Design review of a nanobody against the capsid cement protein of Marinagarivorans algicola

The starting design was a nanobody that sat against a largely hydrophobic patch of strands and loops on the capsid cement protein. All structures and binding effects described here were predicted by computation, and none was measured in a laboratory.

Target sequence, possibly a single domain: MKNFKSEGNNLDLTAPAGGVKSGALYILNGLAVVAKANAAAGKAFVGMRVGIFQLPKANAVAADQGAVAYWDASKNQAVAKAEGNQKIGVFPYGAQGGNNSADVLLTGQLVE

Starting nanobody: EVQLVESGGGLVQAGGSLRLSCVASGISVAIYLLAWYRQPPGNERDWVATIFLETLLYADSVKGRFTVSRDNAKNTLYLQMNSLEPEDTATYYCWDFENDIWGQGTLVTVSS

Backbone model:
């Protein structure tokens, strides 16, 4: 295969206004990424678009293992319902109510 | 268009084995998040297993007995079911996370 460049899981991106913090999720032009390191606004950073990441979760939300995970961009947290939120992946180990975080398997699909 | 076609279901005695196939078209099984679900008679659809890239996830009820795999050349997802129990009786479906497409299902009946 002569046209393969990379797996495409990690992308070189430009940090948005406000910069990025390592480990945080950002939706940039319809793509959900986790920043690999801190970067100031306008500086380059590596965005990880696939993988399992521990992310903030709305405290009361519970989800079965394998359920679809959505991102509430207004509160910067994972939720289990689609209305008003962006589809980012699944809860690979489920999510418990009463916890402020959960593991999310990001799939790298464009969000709407 | 995306299509998923399950096959390999049938009647099997408790303790037996069965391999289900899900032939995909319109997507690549190599890079899409795909899952097996099952619907026992008179019940809701339950998650069974997920495959995405190098990640394999299984419901607790099937761990150690079921194995998900794929053959990229045939664009086919498999579910190897061993040590089958009557409680595994269900219609088994494959599911494409990105497009939210389901197959037609294949019936597995496990007799005691």
């Amino acid at each position: 295969m002569k046209n393969f460049k990379s797996e495409g899981n990690n992308l070189d991106l430009t940090a948005p206004a406000g910069g990025v913090k390592s480990g945080a999720l950002y939706i940039l032009n319809g793509l959900a990424v986790v920043a690999k390191a801190n970067a100031a606004a306008g500086k380059a950073f590596v965005g990880m678009r696939v993988g399992i990441f521990q992310l903030p979760k709305a405290n009361a939300v519970a989800a079965d293992q394998g359920a679809v995970a959505y991102w509430d961009a207004s509160k910067n947290q994972a939720v289990a319902k689609a209305e008003g939120n962006q589809k980012i992946g699944v809860f690979p180990y489920g999510a418990q109510g009463g916890n402020n975080s959960a593991d999310v398997l990001l799939t790298g699909q464009l969000v709407e | 268009e995306v299509q998923l076609v399950e096959s390999g279901g049938g009647l099997v005695q408790a303790g037996g084995s069965l391999r289900l196939s899900c032939v995909a078209s319109g997507i690549s099984v190599a890079i899409y998040l795909l899952a097996w679900y099952r619907q026992p008679p008179g019940n809701e659809r339950d998650w069974v297993a997920t495959i995405f890239l190098e990640t394999l996830l299984y419901a607790d009820s099937v761990k150690g007995r079921f194995t998900v795999s794929r053959d990229n050349a045939k664009n086919t997802l498999y579910l190897q079911m061993n040590s089958l129990e009557p409680e595994d009786t269900a219609t088994y479906y494959c599911w494409d996370f990105e497009n939210d497409i389901w197959g037609q299902g294949t019936l597995v009946t496990v007799s005691s």

Numbering runs sequentially along each chain, with no antibody scheme. In CDR3, Phe97 lay against the target's Val68, Lys87, Gly89, Val90, Thr107 and Gln109, with a backbone hydrogen bond to Lys87. Beside it, Trp95 met target Val68 and Glu98 met target Gln109. Leu33 in CDR1 covered target Val90 and Thr107. In CDR2, Phe52 rested on target Val50, Leu105 and Thr107, and Leu57 on target Pro92. Framework Trp47 lay over target Gln65 and Gly66.

Each mutant carried substitutions in the template, the best nanobody so far, and was compared with it.

For Phe97 to Tyr with Glu98 to Ala, the predicted binding outlook was neutral. Tyr97 added hydrogen bonds to target Thr107 and the Gly89 backbone, but no longer packed against Gln109, which Ala98 only grazed. Gains and losses may have cancelled, and the template stayed.

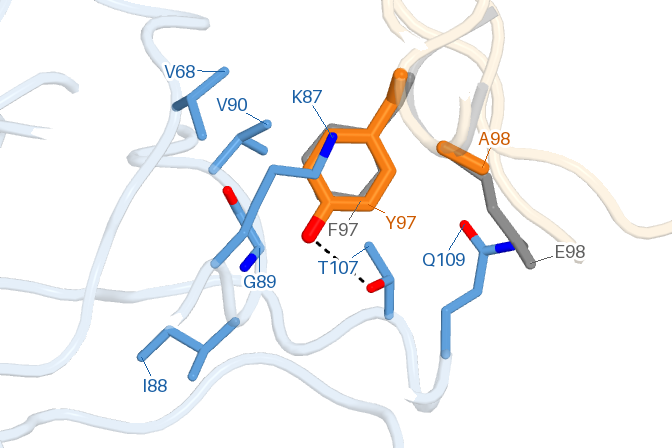
Phe97 to Tyr and Glu98 to Ala near target Lys87, Gly89, Thr107 and Gln109, with old side chains gray, new ones orange and target residues blue. These views use one predicted model apiece and draw its polar contacts as dashes; the text follows the consensus of the predictions, so the two can differ.

Leu53 to Ile, Tyr58 to Ile, Trp95 to His and Phe97 to Trp, set against the template, were predicted to bind far more weakly. No reliable pose emerged. Leu53 and Tyr58 had only brushed the target, so the likelier causes were a smaller, polar ring beside target Val68 and a bulkier one at position 97.

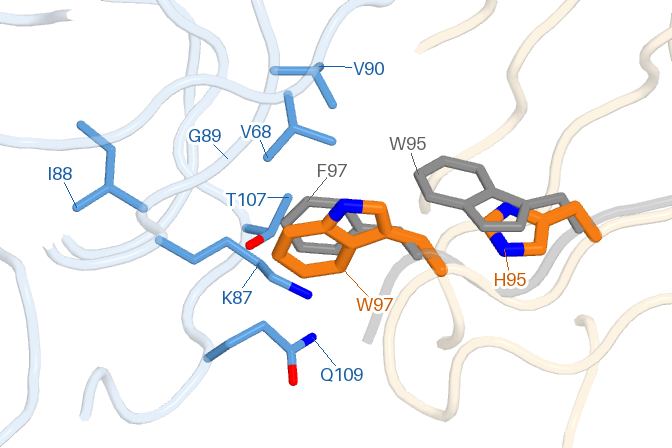
Phe97 to Trp and Trp95 to His near target Val68, Lys87 and Val90.

With Glu54 to Asp and Phe97 to Tyr, affinity was expected to stay put. Neither acid at CDR2 position 54 made lasting target contact. Tyr97 again bonded to target Gly89 and Thr107 and lost its packing against Gln109. The hydroxyl seemed to fit without a net gain, and the template was unchanged.

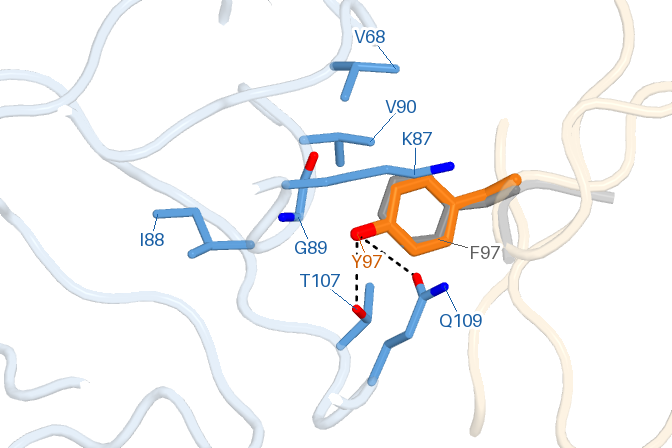
Phe97 to Tyr among target Gly89, Thr107 and Gln109.

For Phe52 to Val with Phe97 to Leu, the computed outlook was strongly negative. The model could not place this mutant with confidence. Both substitutions kept hydrophobicity but removed broad rings from either side of target Thr107, suggesting that size and shape also mattered.

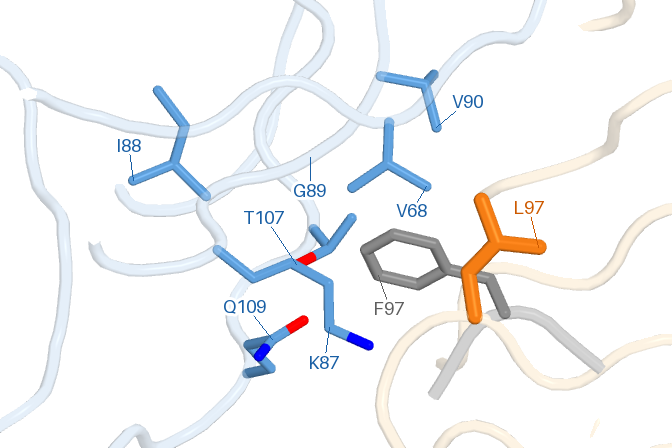
Phe97 to Leu beside target Val68, Val90 and Thr107.

Phe52 to Lys, Leu57 to Phe, Tyr58 to Thr and Trp95 to Ile gave much weaker predicted binding than the template. The pose became uncertain. A charge where Phe52 had covered target Val50 and Leu105 was a plausible cause, though the side chains facing target Pro92 and Val68 changed too.

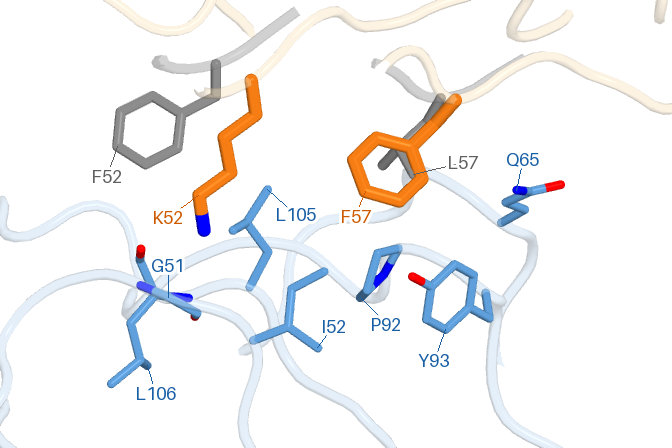
Phe52 to Lys and Leu57 to Phe, laid onto the template's pose near target Pro92 and Leu105.

Given Leu53 to Phe, Leu57 to Ile, Phe97 to Tyr and Glu98 to Tyr, affinity was expected to fall steeply. No dependable pose was found. Tyr97 had been tolerated before, so suspicion fell on the new rings near target Val50 and Gln109, or on altered branching against Pro92.

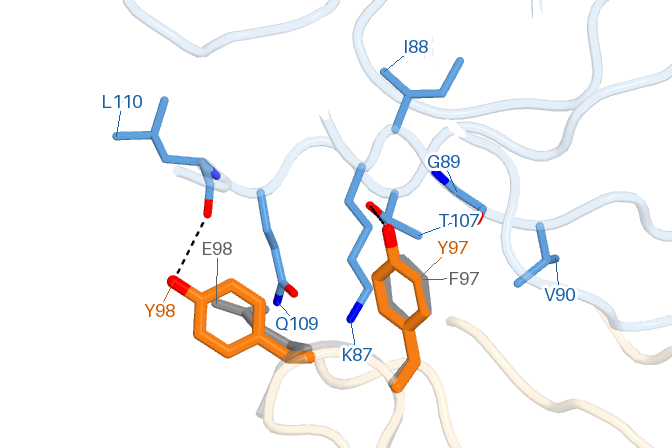
Phe97 to Tyr and Glu98 to Tyr near target Lys87, Gln109 and Leu110.

The modelled outlook for Phe52 to Ile, Leu57 to Ile, Tyr58 to Arg and Phe97 to Leu was very poor. This mutant did not settle on the target. It again lacked both rings flanking target Thr107, and it put a charge near Gln65, but these effects could not be separated.

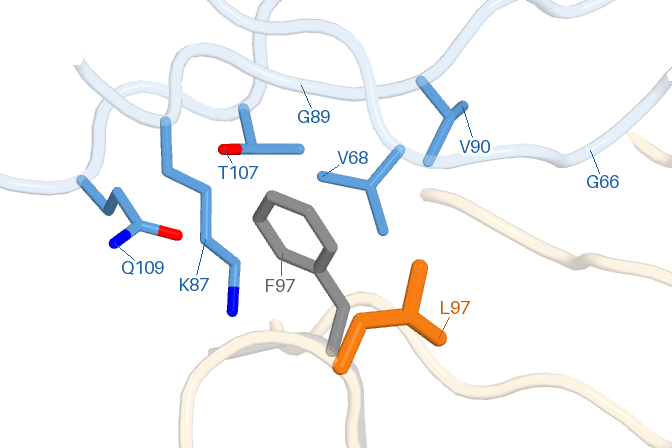
Phe97 to Leu, laid onto the template's pose near target Val68 and Val90.

Phe52 to Leu, Leu53 to Met, Trp95 to Gln and Glu98 to Ser were predicted to be far weaker than the template. Although Phe97 remained, the placement was unreliable. Losing aromatic cover over target Val50, Leu105 and Val68 may have been more than it could offset.

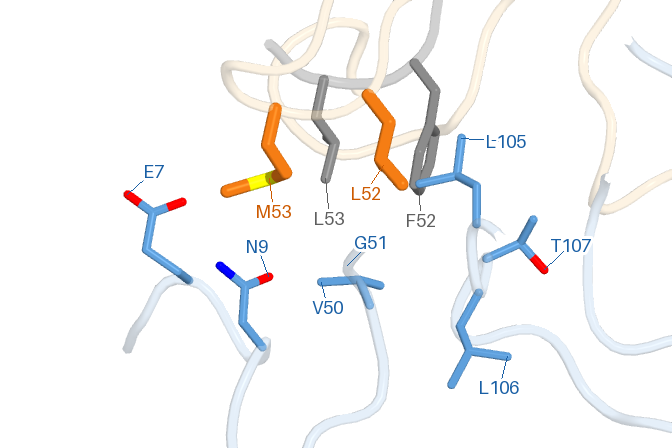
Phe52 to Leu and Leu53 to Met near target Val50, Leu105 and Thr107.

With Thr55 to Ser, Leu57 to Asn, Tyr58 to Gly and Phe97 to His, a large drop in affinity was expected. No clear binding mode remained. Polar side chains replaced those that had met target Pro92, Val68 and Val90, probably a poor match, and glycine may have loosened CDR2.

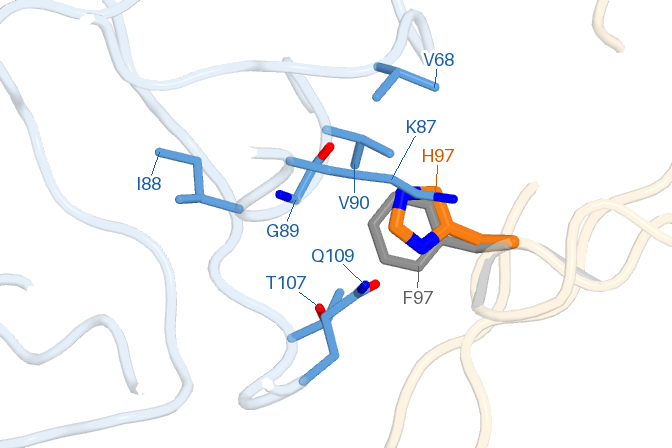
Phe97 to His, laid onto the template's pose near target Val68, Gly89 and Val90.

For Phe52 to Tyr with Phe97 to Leu, the predicted outlook was sharply negative. The complex could not be modelled reliably. Keeping a ring at position 52 did not rescue a Leu97 mutant, although the added hydroxyl near target Val50 and Leu105 may have carried its own cost.

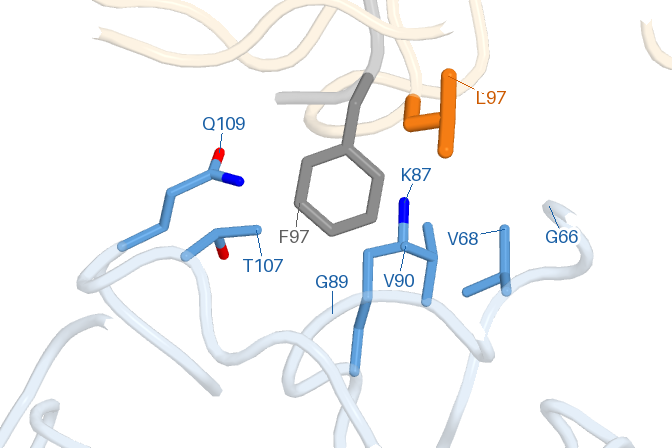
Phe97 to Leu near target Val68, Lys87 and Thr107.

Leu33 to Gln, Leu53 to Ile, Leu57 to Met and Phe97 to Trp fell far below the template in computed binding. They yielded no trustworthy pose. Leu33 and Phe97 had shared target Val90 and Thr107, and an amide beside a larger ring may have spoiled that joint fit.

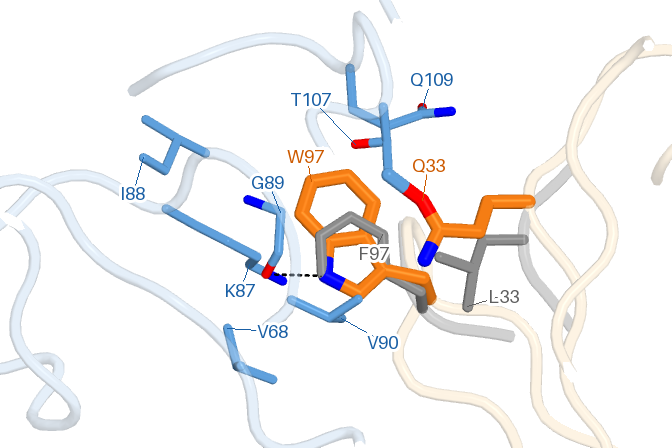
Phe97 to Trp and Leu33 to Gln near target Val90 and Thr107.

In the event of Leu33 to Gln with Phe97 to Tyr, affinity was predicted to decrease greatly. The pose was again unresolved. Because Tyr97 had been accepted in other mutants, this pointed to Gln33, and implied that target Val90 needed a nonpolar partner there.

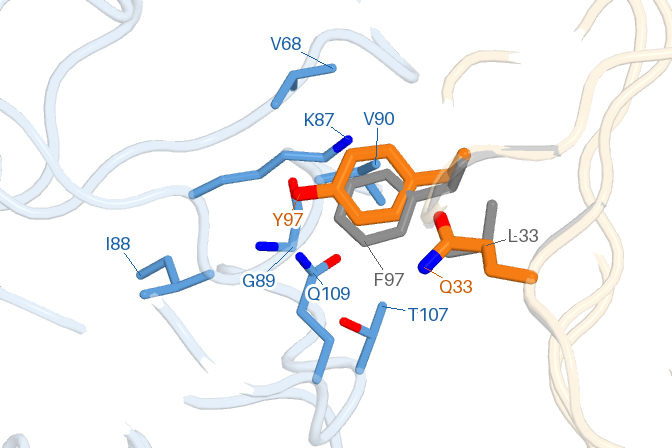
Phe97 to Tyr and Leu33 to Gln, laid onto the template's pose near target Val90 and Thr107.

For Ile31 to Asp, Tyr32 to Asn, Glu54 to Asp and Phe97 to Tyr, the predicted outlook was strongly positive. All four were carried into a new template. Tyr97 bonded to target Gly89 and Thr107, this time while still packing against Gln109. Asp54 with Tyr97 had been neutral, so the CDR1 pair appeared to make the difference. Neither position held steady target contact before or after, leaving the gain unexplained by their contacts. An effect on loop shape was possible.

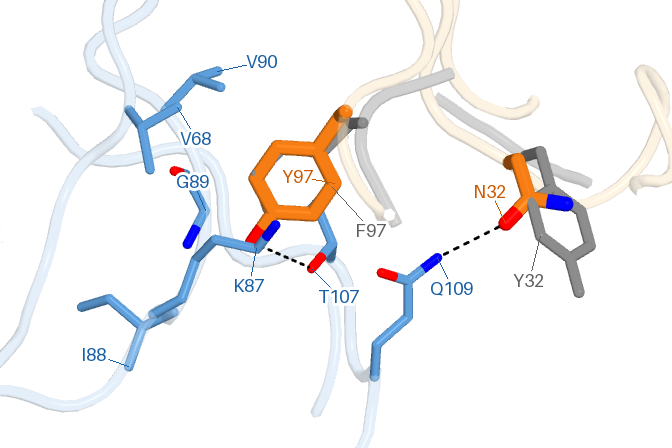
Phe97 to Tyr and Tyr32 to Asn with target Gly89, Thr107 and Gln109.

Thr55 to Tyr with Glu98 to Ser, against this template, was predicted to bind more strongly. Both were kept in the next template. Thr55 had merely brushed target Leu105, whereas Tyr55 lay against both Leu105 and Ile52, hydrophobic partners suited to a ring. Ser98 traded the glutamate's packing against target Gln109 and backbone bond to Lys87 for a hydrogen bond to Gln109. Either substitution, or both, could have supplied the gain.

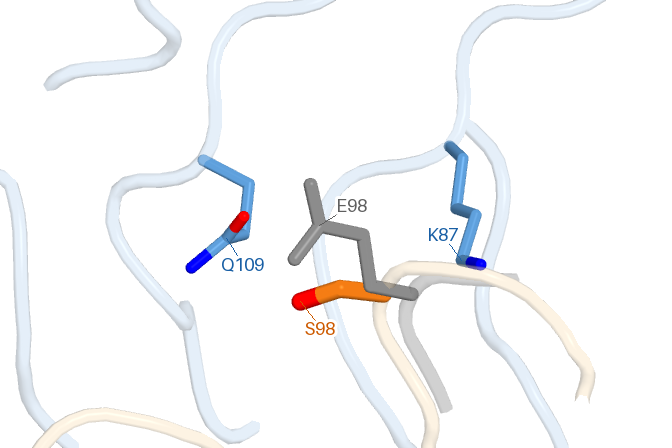
Glu98 to Ser beside target Lys87 and Gln109.

With Asn32 to Tyr, Tyr55 to Thr, Tyr97 to Phe and Ser98 to Glu, affinity was expected to decrease markedly. These reversions left the nanobody docked, but position 55 withdrew from target Ile52 and hardly reached Leu105. Phe97 lost the bonds to target Gly89 and Thr107 and the packing against Gln109. Glu98 engaged target Lys87 and Gln109, apparently without compensating, while position 32 only skimmed Gln109 in either form. Retaining Asp31 and Asp54 was not enough.

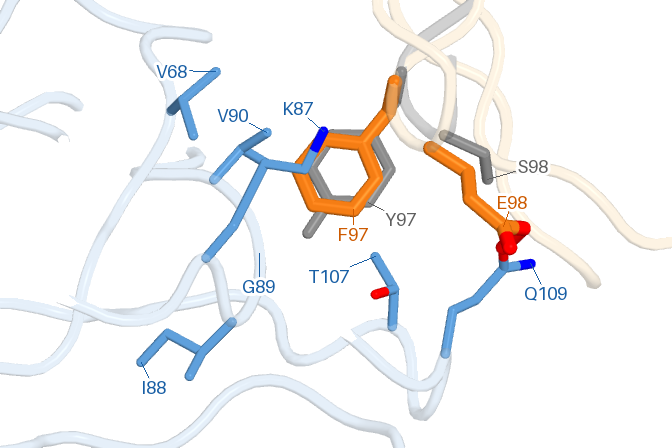
Tyr97 to Phe and Ser98 to Glu near target Lys87, Gly89, Thr107 and Gln109.

The computed outlook for Leu57 to Phe, Tyr58 to His, Tyr97 to Asn and Ser98 to Tyr was heavily negative. No convincing pose survived. Asparagine could form hydrogen bonds but was probably too short to span target Val68, Val90 and Thr107, and the new rings near Pro92 and Gln109 may have crowded the interface.

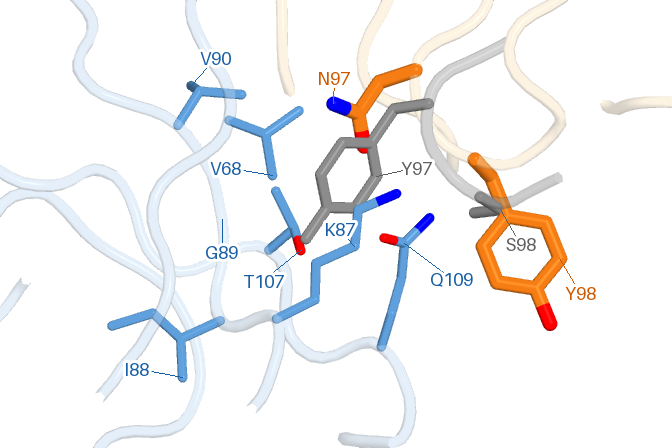
Tyr97 to Asn and Ser98 to Tyr near target Val68, Val90 and Gln109.

Phe52 to Ile, Leu53 to His, Leu57 to Met and Tyr97 to Leu were modelled as binding far more weakly than the template. Their position on the target was indeterminate. The rings flanking target Thr107 were gone, along with the hydroxyl that had reached Gly89, which likely outweighed any help from Tyr55.

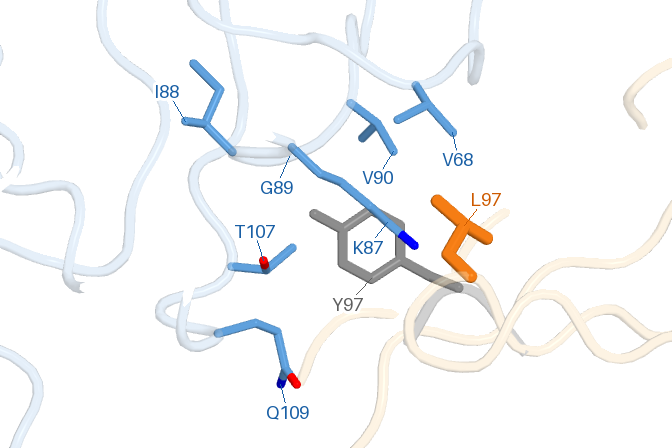
Tyr97 to Leu, laid onto the template's pose near target Gly89, Val90 and Thr107.

The best design overall therefore carried Ile31 to Asp, Tyr32 to Asn, Glu54 to Asp, Thr55 to Tyr, Phe97 to Tyr and Glu98 to Ser. Its interface was modelled with confidence, and it was predicted to bind far better than the start.

Final nanobody: EVQLVESGGGLVQAGGSLRLSCVASGISVADNLLAWYRQPPGNERDWVATIFLDYLLYADSVKGRFTVSRDNAKNTLYLQMNSLEPEDTATYYCWDYSNDIWGQGTLVTVSS

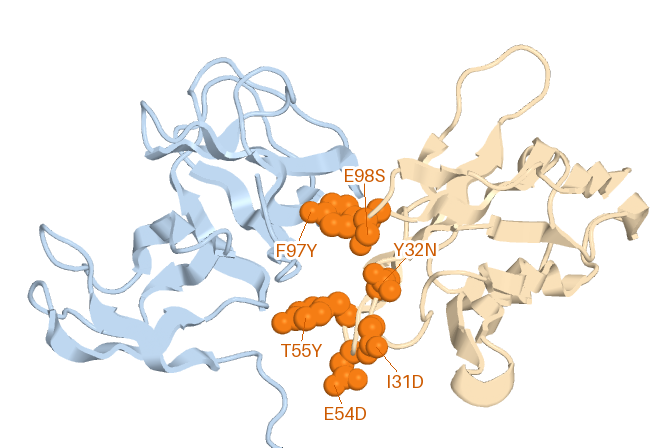
The final complex, with the target pale blue, the nanobody pale orange and side chains that differ from the start as orange spheres.

The predictions favored a six-membered aromatic ring at binder position 97, over target Val68 and Val90. In the best designs this was tyrosine, bonded to target Gly89 and Thr107. Around it they favored nonpolar Leu33 against target Val90, Phe52 over target Val50 and Leu105, Trp95 on target Val68 and Leu57 on target Pro92. Trp47 also made contact but was never varied. Further gains came with aromatic Tyr55 over target Ile52 and Leu105 paired with small, polar Ser98 by target Gln109, and with polar Asp31 and Asn32 away from the main contacts.

The predictions argued against a polar residue at binder position 33, against Leu, His, Asn or Trp at 97, and against replacing Phe52, Leu57 or Trp95. Those substitutions always came in combination, so the warnings applied more firmly to the sets than to any single change.